# Fitting an antibody to an anti-sigma factor antagonist

A glutamate juts from a helix of the target, an anti-sigma factor antagonist from Actinomycetes, with small alanines beside it and a strand and an acidic loop nearby. The binder is an antibody Fv, numbered sequentially along each chain.

Target: MTTPLEITVQHRDQAAVLAITGEIDMSNADRLRAALEAALLPDEQLVVDLTGVDYLDSSGLAVLLPQARRLRVLASAMLRKTLTVGGLTALTDVEFR

Starting design: VH: QVQLVQSGAEVKKPGSSVKVSCKASGGSINRFIISWVRQAPGQGLEWMGWIIPVIDQTNYAQKFQGRVIITADESSNTAYMELNSLKSEDTAVYYCAKLQTGLGVPNSGGRTPYLEIWGQGTMVTVSS VL: DIVLTQTPLSLPVSLGDQASISCRSSQSLVNSNGNTRLHWYLQKPGQSPKLLIYKVSNRESGVPDRFSGSGSGTDFTLKISRVEAEDLGVYFCSQLGPGWPSTFGAGTKLELK

A model of the two together, with the target as the first chain:
Amino acid sequence: MTTPLEITVQHRDQAAVLAITGEIDMSNADRLRAALEAALLPDEQLVVDLTGVDYLDSSGLAVLLPQARRLRVLASAMLRKTLTVGGLTALTDVEFR
Amino acid sequence: QVQLVQSGAEVKKPGSSVKVSCKASGGSINRFIISWVRQAPGQGLEWMGWIIPVIDQTNYAQKFQGRVIITADESSNTAYMELNSLKSEDTAVYYCAKLQTGLGVPNSGGRTPYLEIWGQGTMVTVSS
Amino acid sequence: DIVLTQTPLSLPVSLGDQASISCRSSQSLVNSNGNTRLHWYLQKPGQSPKLLIYKVSNRESGVPDRFSGSGSGTDFTLKISRVEAEDLGVYFCSQLGPGWPSTFGAGTKLELK
Repeated sequence: MTTPLEITVQHRDQAAVLAITGEIDMSNADRLRAALEAALLPDEQLVVDLTGVDYLDSSGLAVLLPQARRLRVLASAMLRKTLTVGGLTALTDVEFR
Repeated sequence: QVQLVQSGAEVKKPGSSVKVSCKASGGSINRFIISWVRQAPGQGLEWMGWIIPVIDQTNYAQKFQGRVIITADESSNTAYMELNSLKSEDTAVYYCAKLQTGLGVPNSGGRTPYLEIWGQGTMVTVSS
Repeated sequence: DIVLTQTPLSLPVSLGDQASISCRSSQSLVNSNGNTRLHWYLQKPGQSPKLLIYKVSNRESGVPDRFSGSGSGTDFTLKISRVEAEDLGVYFCSQLGPGWPSTFGAGTKLELK
């Protein structure tokens, strides 16, 4: 049974948003990678909205970190330690809500 | 090299439906955004909608909302476009096209996205 | 939805003429990075469209320098300084906006007089 993960592409403030809810782990990280690859357009910054994500491990970080300069990230406070220790906050704007 | 191959020409009666297939090769359709565009004889290009197969999300042009269904099947690596309640003005060549996405192309120095790979087109004729 | 309006719809020329094609957008095409999402395609008879100019003024690889694009905001122009036989066909302006709805102008047929 794969960990539940919902992914959608939305419009907000003239930007594309990859909105994600659930938990990100090794069982679904490849689906996240494919969605990111499809949604990440040349010369366009992508907003990755993790505010509905309760858990993200090193497999999820491995998806996000290579593309960090092309992302803007929204996340819940629950992910602050993970994203800070994992290095994402050093590479791109992460807004905690 | 990614290629998109479409199903063959169709002749349909008004009020019926058509379903055009678009089979991808050289890459997984779950890595693509597939758009559908049509062109009536002697006319311009008209965007119908797109699908992101990996998340099964679609977006349709307002003109086609309620009549078009775009789907994808990962196991056959094929996208589909179904247009219902056909009218004579739906006579056109229907194209599928893959949107250029960023992960297969490094930040390309200011390029913006465009439809980089097009299928060969499928003629759909709607006549009595 | 964003509407792109091309003029003229038909442009008869003699070889060697200068040609000018206009595209007007119902909304600004500037993205969050400040880049303008206006592109030009050429469709020759019996072929799928091919990218000619991207981001207003940048020529795609292999496109001759007699093609130039210009404009800002909502008004854009494609110019051909000296029309050659291989330039005949239908020219489309196009945009791909936030959330990826694509739209096209109606096209301008460049044809011999």

All structures and binding outcomes here are computed, not measured at the bench. Each step makes one or more swaps in the current lead, the best design so far.

## The helix face and neighbouring strand

Q: Step 1 is heavy-chain I33V/I52W/V105Q. I33 rests on target A38, I52 on target V9, and V105 grazes target R70. Is the variant a stronger or weaker binder?

A: A far weaker one, by prediction, so the starting design stays. No reliable pose emerges to explain why, though tryptophan may be too bulky beside target V9.

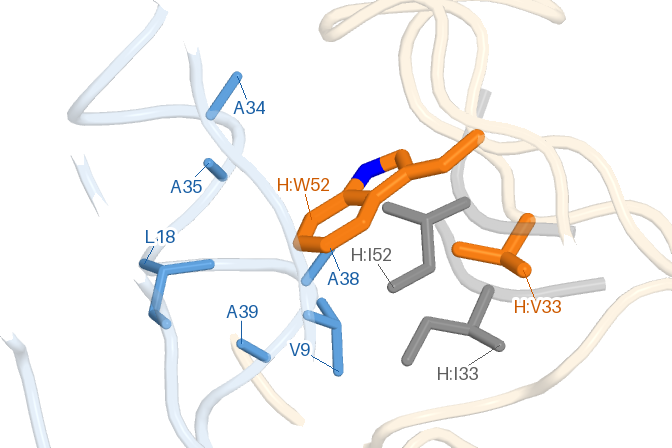
Heavy-chain I52W/I33V near target V9 and A38, with old side chains gray, new ones orange and target residues blue. Only one of the repeated predictions is pictured each time, with dashes for its possible hydrogen bonds; the description keeps to bonds found in a majority of the models.

Q: Step 2 is heavy-chain L99R/L103Y/N107R, in CDR-H3. L99 has no steady partner, L103 touches target E37 and Q67, and N107 brushes target D43. Does the variant hold on more tightly?

A: Yes, in the model, and it becomes the current lead. Y103 keeps leucine's contacts and adds target R33, L36 and L40, while R99 meets target L41 and R107 stays peripheral. The ring's broader coverage plausibly helps, but no swap is tested alone.

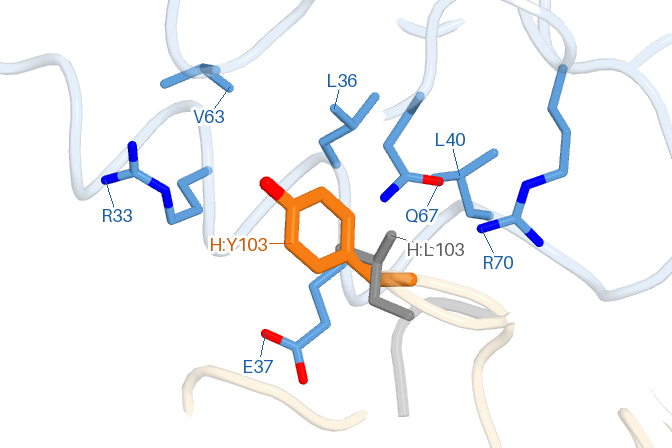
Heavy-chain L103Y among target R33, L36, E37, L40 and Q67.

Q: Step 3 is heavy-chain F32W/T101W. F32 skims target A38, while T101 touches target E37 and A38 and hydrogen-bonds to the E37 backbone. Does this make a better or worse binder?

A: A worse one, as predicted, and it is dropped. The pose shifts, neither tryptophan finds firm contact, and heavy-chain G102 loses its bonds to target L40 and R70. The large rings probably cannot fit the earlier arrangement.

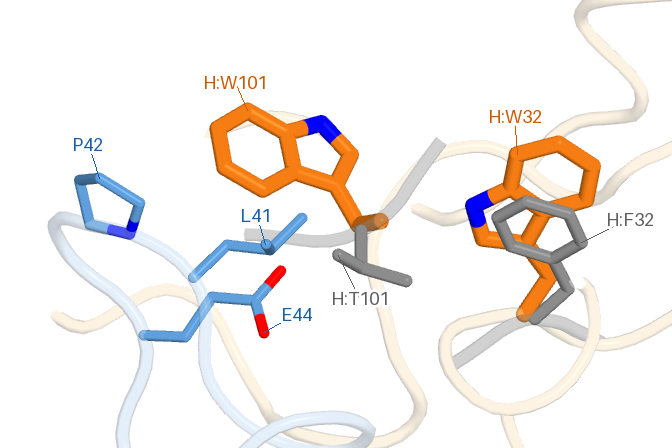
Heavy-chain T101W/F32W near target L41, P42 and E44, with the old binder laid onto the new pose.

Q: Step 4 pairs heavy-chain I55F with light-chain V30R. I55 lies against target I7 and T8, and V30 grazes target Q14. Does the pair hurt binding?

A: Yes, predicted binding suffers badly, and the lead stands. With no trustworthy pose, contacts cannot tell us which swap is responsible.

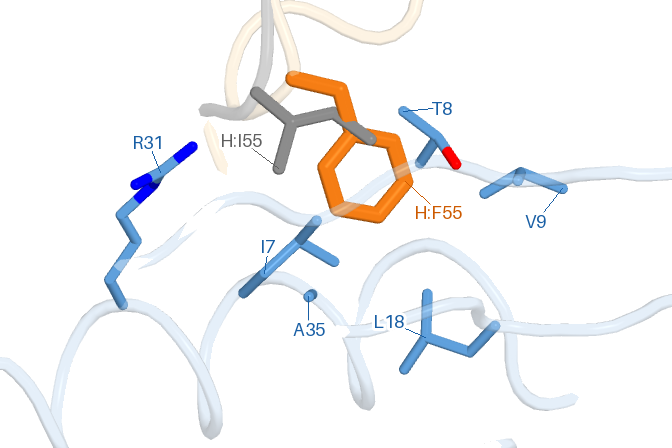
Heavy-chain I55F beside target I7, T8 and V9.

## The loops around target P42 and Q14

Q: Step 5 is heavy-chain Q100P, replacing a CDR-H3 glutamine that only brushes target L41. Which way would binding move?

A: Upward, the prediction says, and the swap is kept. P100 settles against target P42; elsewhere, heavy-chain V54 gains target R31 and heavy-chain T101 leaves target A38. Proline may both supply a compact nonpolar surface and stiffen the loop.

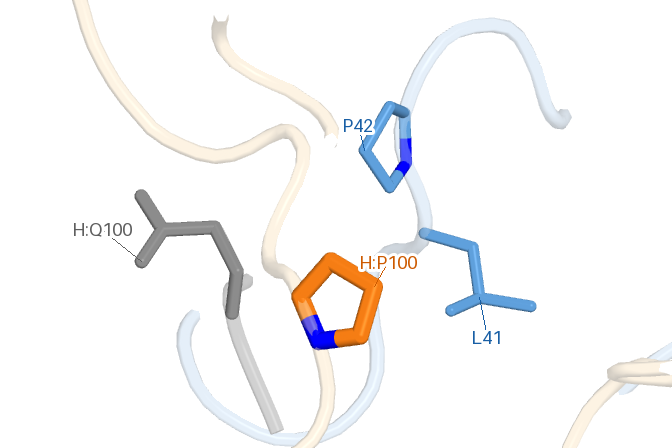
Heavy-chain Q100P beside target L41 and P42.

Q: Step 6 pairs heavy-chain I33V with light-chain P98E. I33 touches target A38, and P98, in CDR-L3, touches target H11, A15 and A16. Before we order it, does it hurt binding?

A: No, it is predicted to help, and both swaps carry forward. V33 still meets target A38, while E98 lies against target H11 and Q14 and hydrogen-bonds to the Q14 backbone. Light-chain S32 and heavy-chain R99 gain bonds to the backbone of target Q14 and A38, respectively. These gains may outweigh a lost bond between light-chain N31 and target E44.

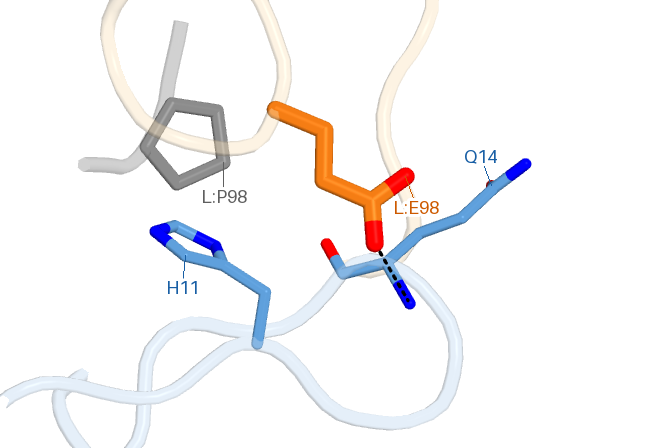
Light-chain P98E beside target H11 and Q14, with the old binder laid onto the new pose.

Q: Step 7 is light-chain E98Q, removing the charge from that partner of target H11 and Q14. Is this a stronger or weaker binder?

A: A weaker one, by prediction, so E98 stays. Q98 bonds to target H11 through its own backbone, but neither it nor light-chain S32 holds the target Q14 backbone. Because the side chains are similar in size, the carboxylate itself seems to matter.

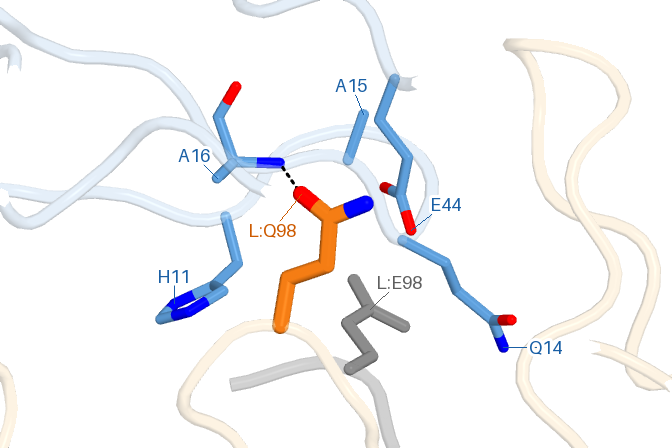
Light-chain E98Q near target H11, Q14, A15 and A16.

Q: Step 8 is light-chain R37N/K55Y. Both old residues form salt bridges with target E44; R37 also touches target L41, and K55 bonds to the target P42 backbone. Does the grip tighten?

A: No, the modelled grip loosens greatly, and the pair is dropped. N37 hardly reaches target E44, while Y55 hydrogen-bonds to target P42 and E44. Neutral partners apparently cannot replace both positive charges at this acidic loop.

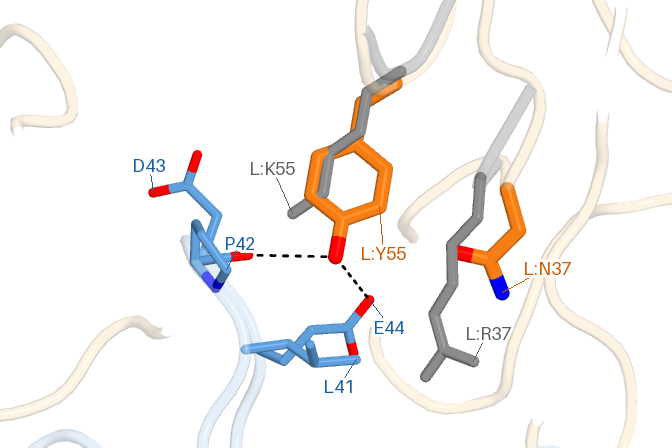
Light-chain K55Y/R37N beside target L41, P42, D43 and E44.

## The end of the helix

Q: Step 9 is heavy-chain T101A. The threonine rests on target E37 and hydrogen-bonds to the backbone of target E37 and L40. Better binder or worse?

A: Worse, in the model, so T101 stays. Alanine loses those bonds and makes only glancing contact. The hydroxyl probably satisfies backbone groups left exposed where the helix ends.

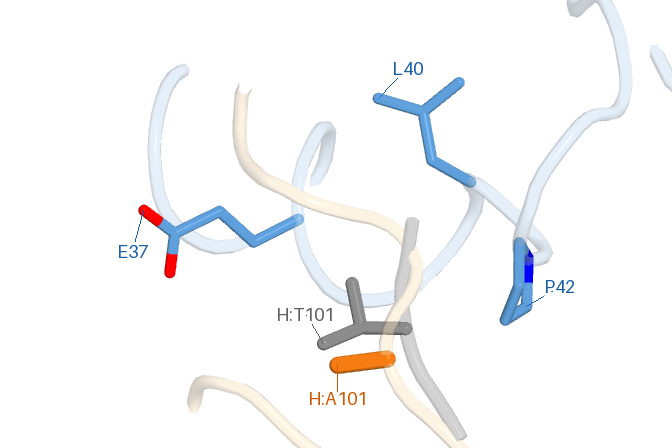
Heavy-chain T101A beside target E37, L40 and P42.

Q: Step 10 combines heavy-chain R31Y/T101F with light-chain S32E. Heavy-chain R31 touches target A34 and forms a salt bridge with target E37, T101 holds the helix end, and S32 bonds to target Q14. Does this hurt binding?

A: Yes, predicted binding falls sharply, and the lead is unchanged. The pose shifts: Y31 meets target A38, F101 meets target V9, A38 and A39, and E32 scarcely engages. The new packing seemingly fails to repay the lost polar contacts.

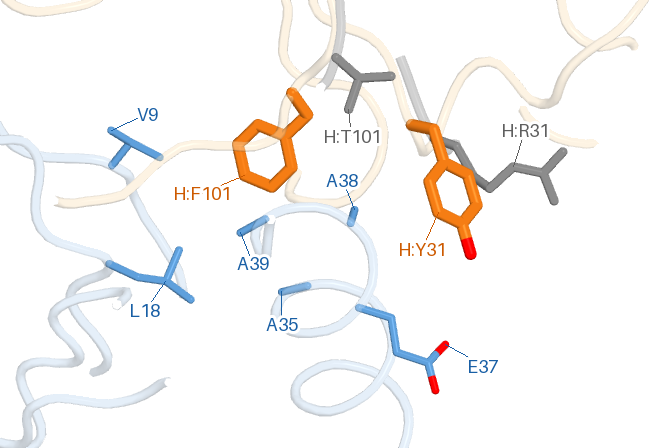
Heavy-chain T101F/R31Y near target V9, E37, A38 and A39, with the old binder laid onto the new pose.

Q: Step 11 combines heavy-chain T101M/V105G with light-chain E98Q. T101 bonds to target E37 and L40, V105 leans on target R70, and E98 holds target H11 and Q14. Where would binding go?

A: Far downward, by prediction, so none is kept. M101 touches target E37 without hydrogen bonding, G105 loses contact, and Q98 bonds to target Q14, though no longer to its backbone. The losses suggested by steps 7 and 9 may be adding up.

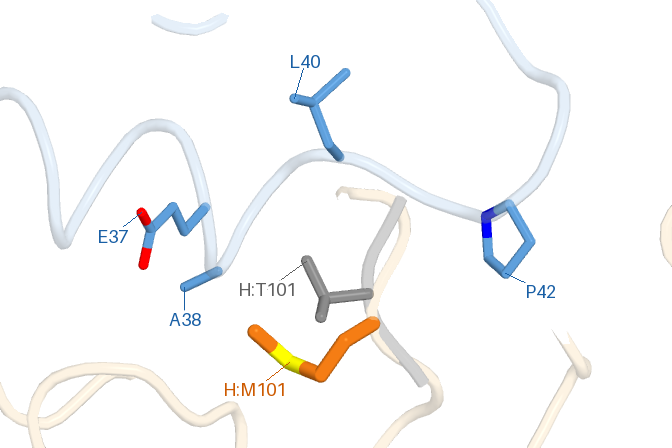
Heavy-chain T101M near target E37, A38, L40 and P42.

Q: Step 12 pairs heavy-chain Y103W with light-chain K55W. Y103 covers target R33, L36, E37 and Q67, while K55 engages target P42 and E44. Would ordering this pair cost us binding?

A: No, it is predicted to be essentially neutral, and the current lead stays. W103 covers the same patch, and W55 keeps the target P42 bond and E44 packing without a salt bridge. Unless the swaps offset each other, that charge is dispensable, which points toward light-chain R37N as the problem in step 8.

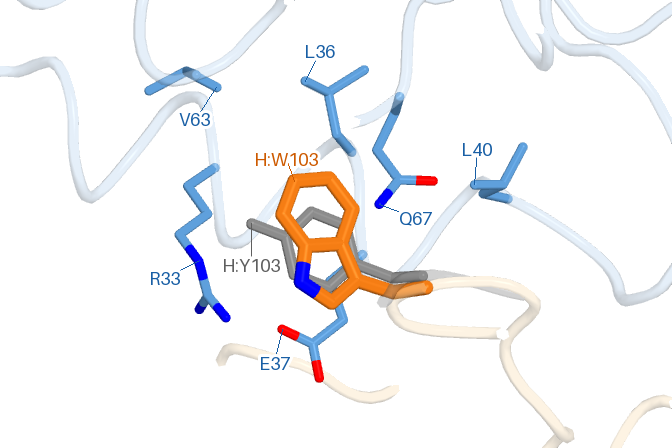
Heavy-chain Y103W among target R33, L36, E37 and Q67.

## From the acidic loop across to the strand

Q: Step 13 combines heavy-chain V105S with light-chain N31G/R37Y. V105 touches target R70, N31 grazes target E44, and R37 meets target L41 and pairs with the E44 charge. Stronger or weaker?

A: Much weaker, as computed, and it is discarded. S105 and G31 have no steady partners, and Y37 offers target E44 only a hydrogen bond. Heavy-chain P100 and Y114 also leave target P42. Losing the arginine is again a plausible cause, though not an isolated one.

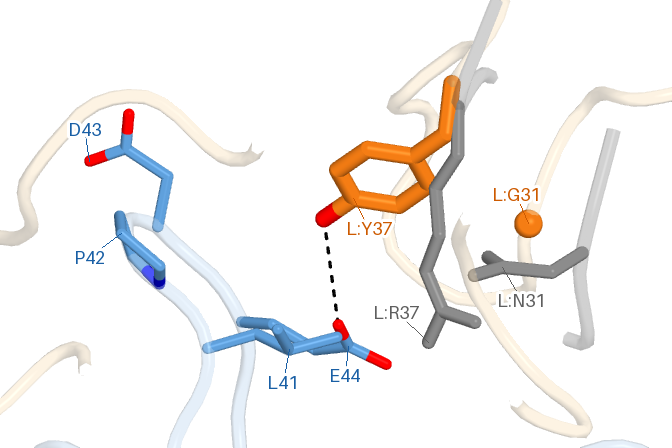
Light-chain R37Y/N31G near target L41, P42, D43 and E44.

Q: Step 14 combines heavy-chain V33I/Y103L with light-chain G99S. V33 touches target A38, Y103 spans target R33, L36, E37 and Q67, and the G99 backbone bonds to target H11. Does the variant hold tighter?

A: No, its predicted hold is far looser, and the lead remains. I33 keeps its contact, but L103 gives up target R33 and L36, and S99 touches target H11 and Q14 without the backbone bond. Both losses could contribute.

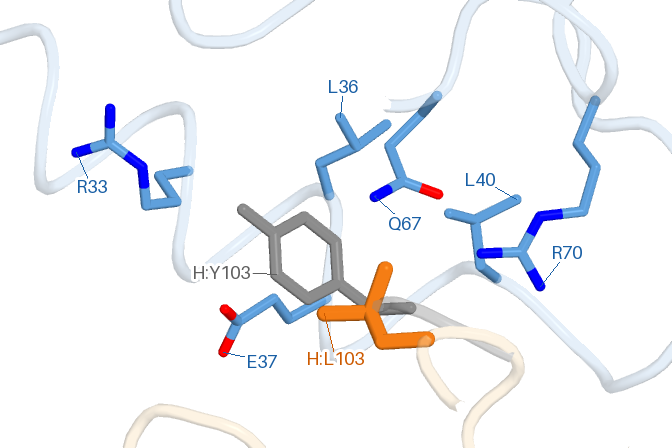
Heavy-chain Y103L among target R33, L36, E37 and Q67.

Q: Step 15 is heavy-chain Q57M. This CDR-H2 glutamine lies against target V9 and hydrogen-bonds to its backbone. Does methionine make a better or worse binder?

A: A worse one, by prediction, so Q57 stays. Methionine keeps the packing but loses the bond, suggesting that this strand needs a polar partner. Heavy-chain I52 also leaves target V9, and heavy-chain V54 loses its bond to target R31.

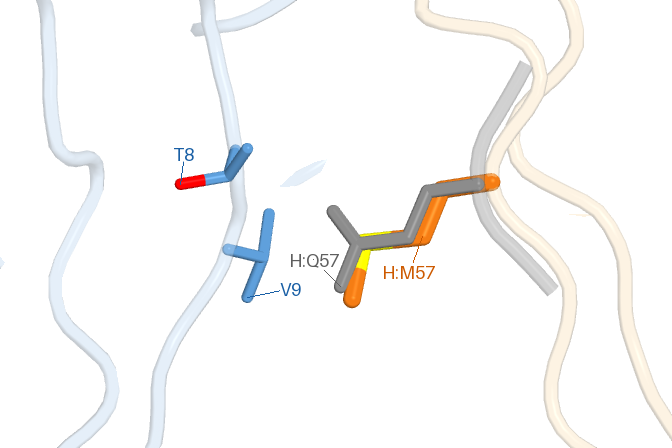
Heavy-chain Q57M beside target T8 and V9.

Q: Step 16 pairs heavy-chain T101L with light-chain G99H. T101 bonds to the backbone of target E37 and L40, and G99 to target H11. Does this hurt binding?

A: Yes, severely in the model, and neither is kept. L101 only skims target L40 and P42, while H99 touches target H11 without the bond. Leucine lacks the hydroxyl, and histidine, like serine earlier, may disturb a backbone placement that glycine allows.

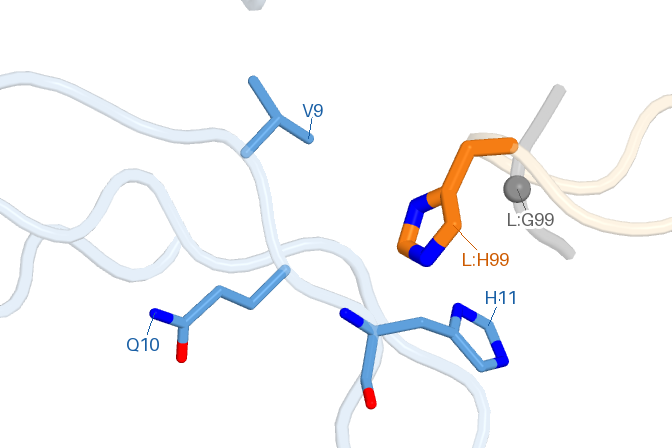
Light-chain G99H beside target V9, Q10 and H11.

## The whole interface

The best design comes from step 6 and carries heavy-chain I33V/L99R/Q100P/L103Y/N107R and light-chain P98E. It is predicted to bind far better than the start, with a confidently modelled interface.

Final design: VH: QVQLVQSGAEVKKPGSSVKVSCKASGGSINRFVISWVRQAPGQGLEWMGWIIPVIDQTNYAQKFQGRVIITADESSNTAYMELNSLKSEDTAVYYCAKRPTGYGVPRSGGRTPYLEIWGQGTMVTVSS VL: DIVLTQTPLSLPVSLGDQASISCRSSQSLVNSNGNTRLHWYLQKPGQSPKLLIYKVSNRESGVPDRFSGSGSGTDFTLKISRVEAEDLGVYFCSQLGEGWPSTFGAGTKLELK

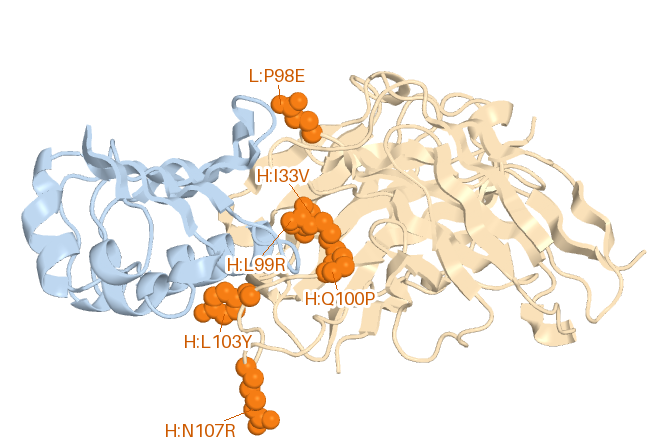
The final complex, with the target pale blue, the binder pale orange and side chains that differ from the start as orange spheres.

Around target E37, the predictions favor a small hydroxyl-bearing residue at heavy-chain 101 and a broad aromatic at heavy-chain 103, with heavy-chain R31 supplying the opposite charge. Every variant replacing T101 fares worse, although only alanine is tested alone.

Along target L41 to E44, they favor proline at heavy-chain 100 and, judging from combined swaps, arginine at light-chain 37. Light-chain 55 appears more tolerant. From target V9 to Q14, they favor a hydrogen-bonding glutamine at heavy-chain 57, glutamate over glutamine at light-chain 98, and probably glycine at light-chain 99.

The predictions discourage trading bonds to the target's backbone for nonpolar bulk, or stripping the positive charges that face target E44. More tentatively, they also discourage large aromatics at heavy-chain 52 and 55, where isoleucines already fit the strand.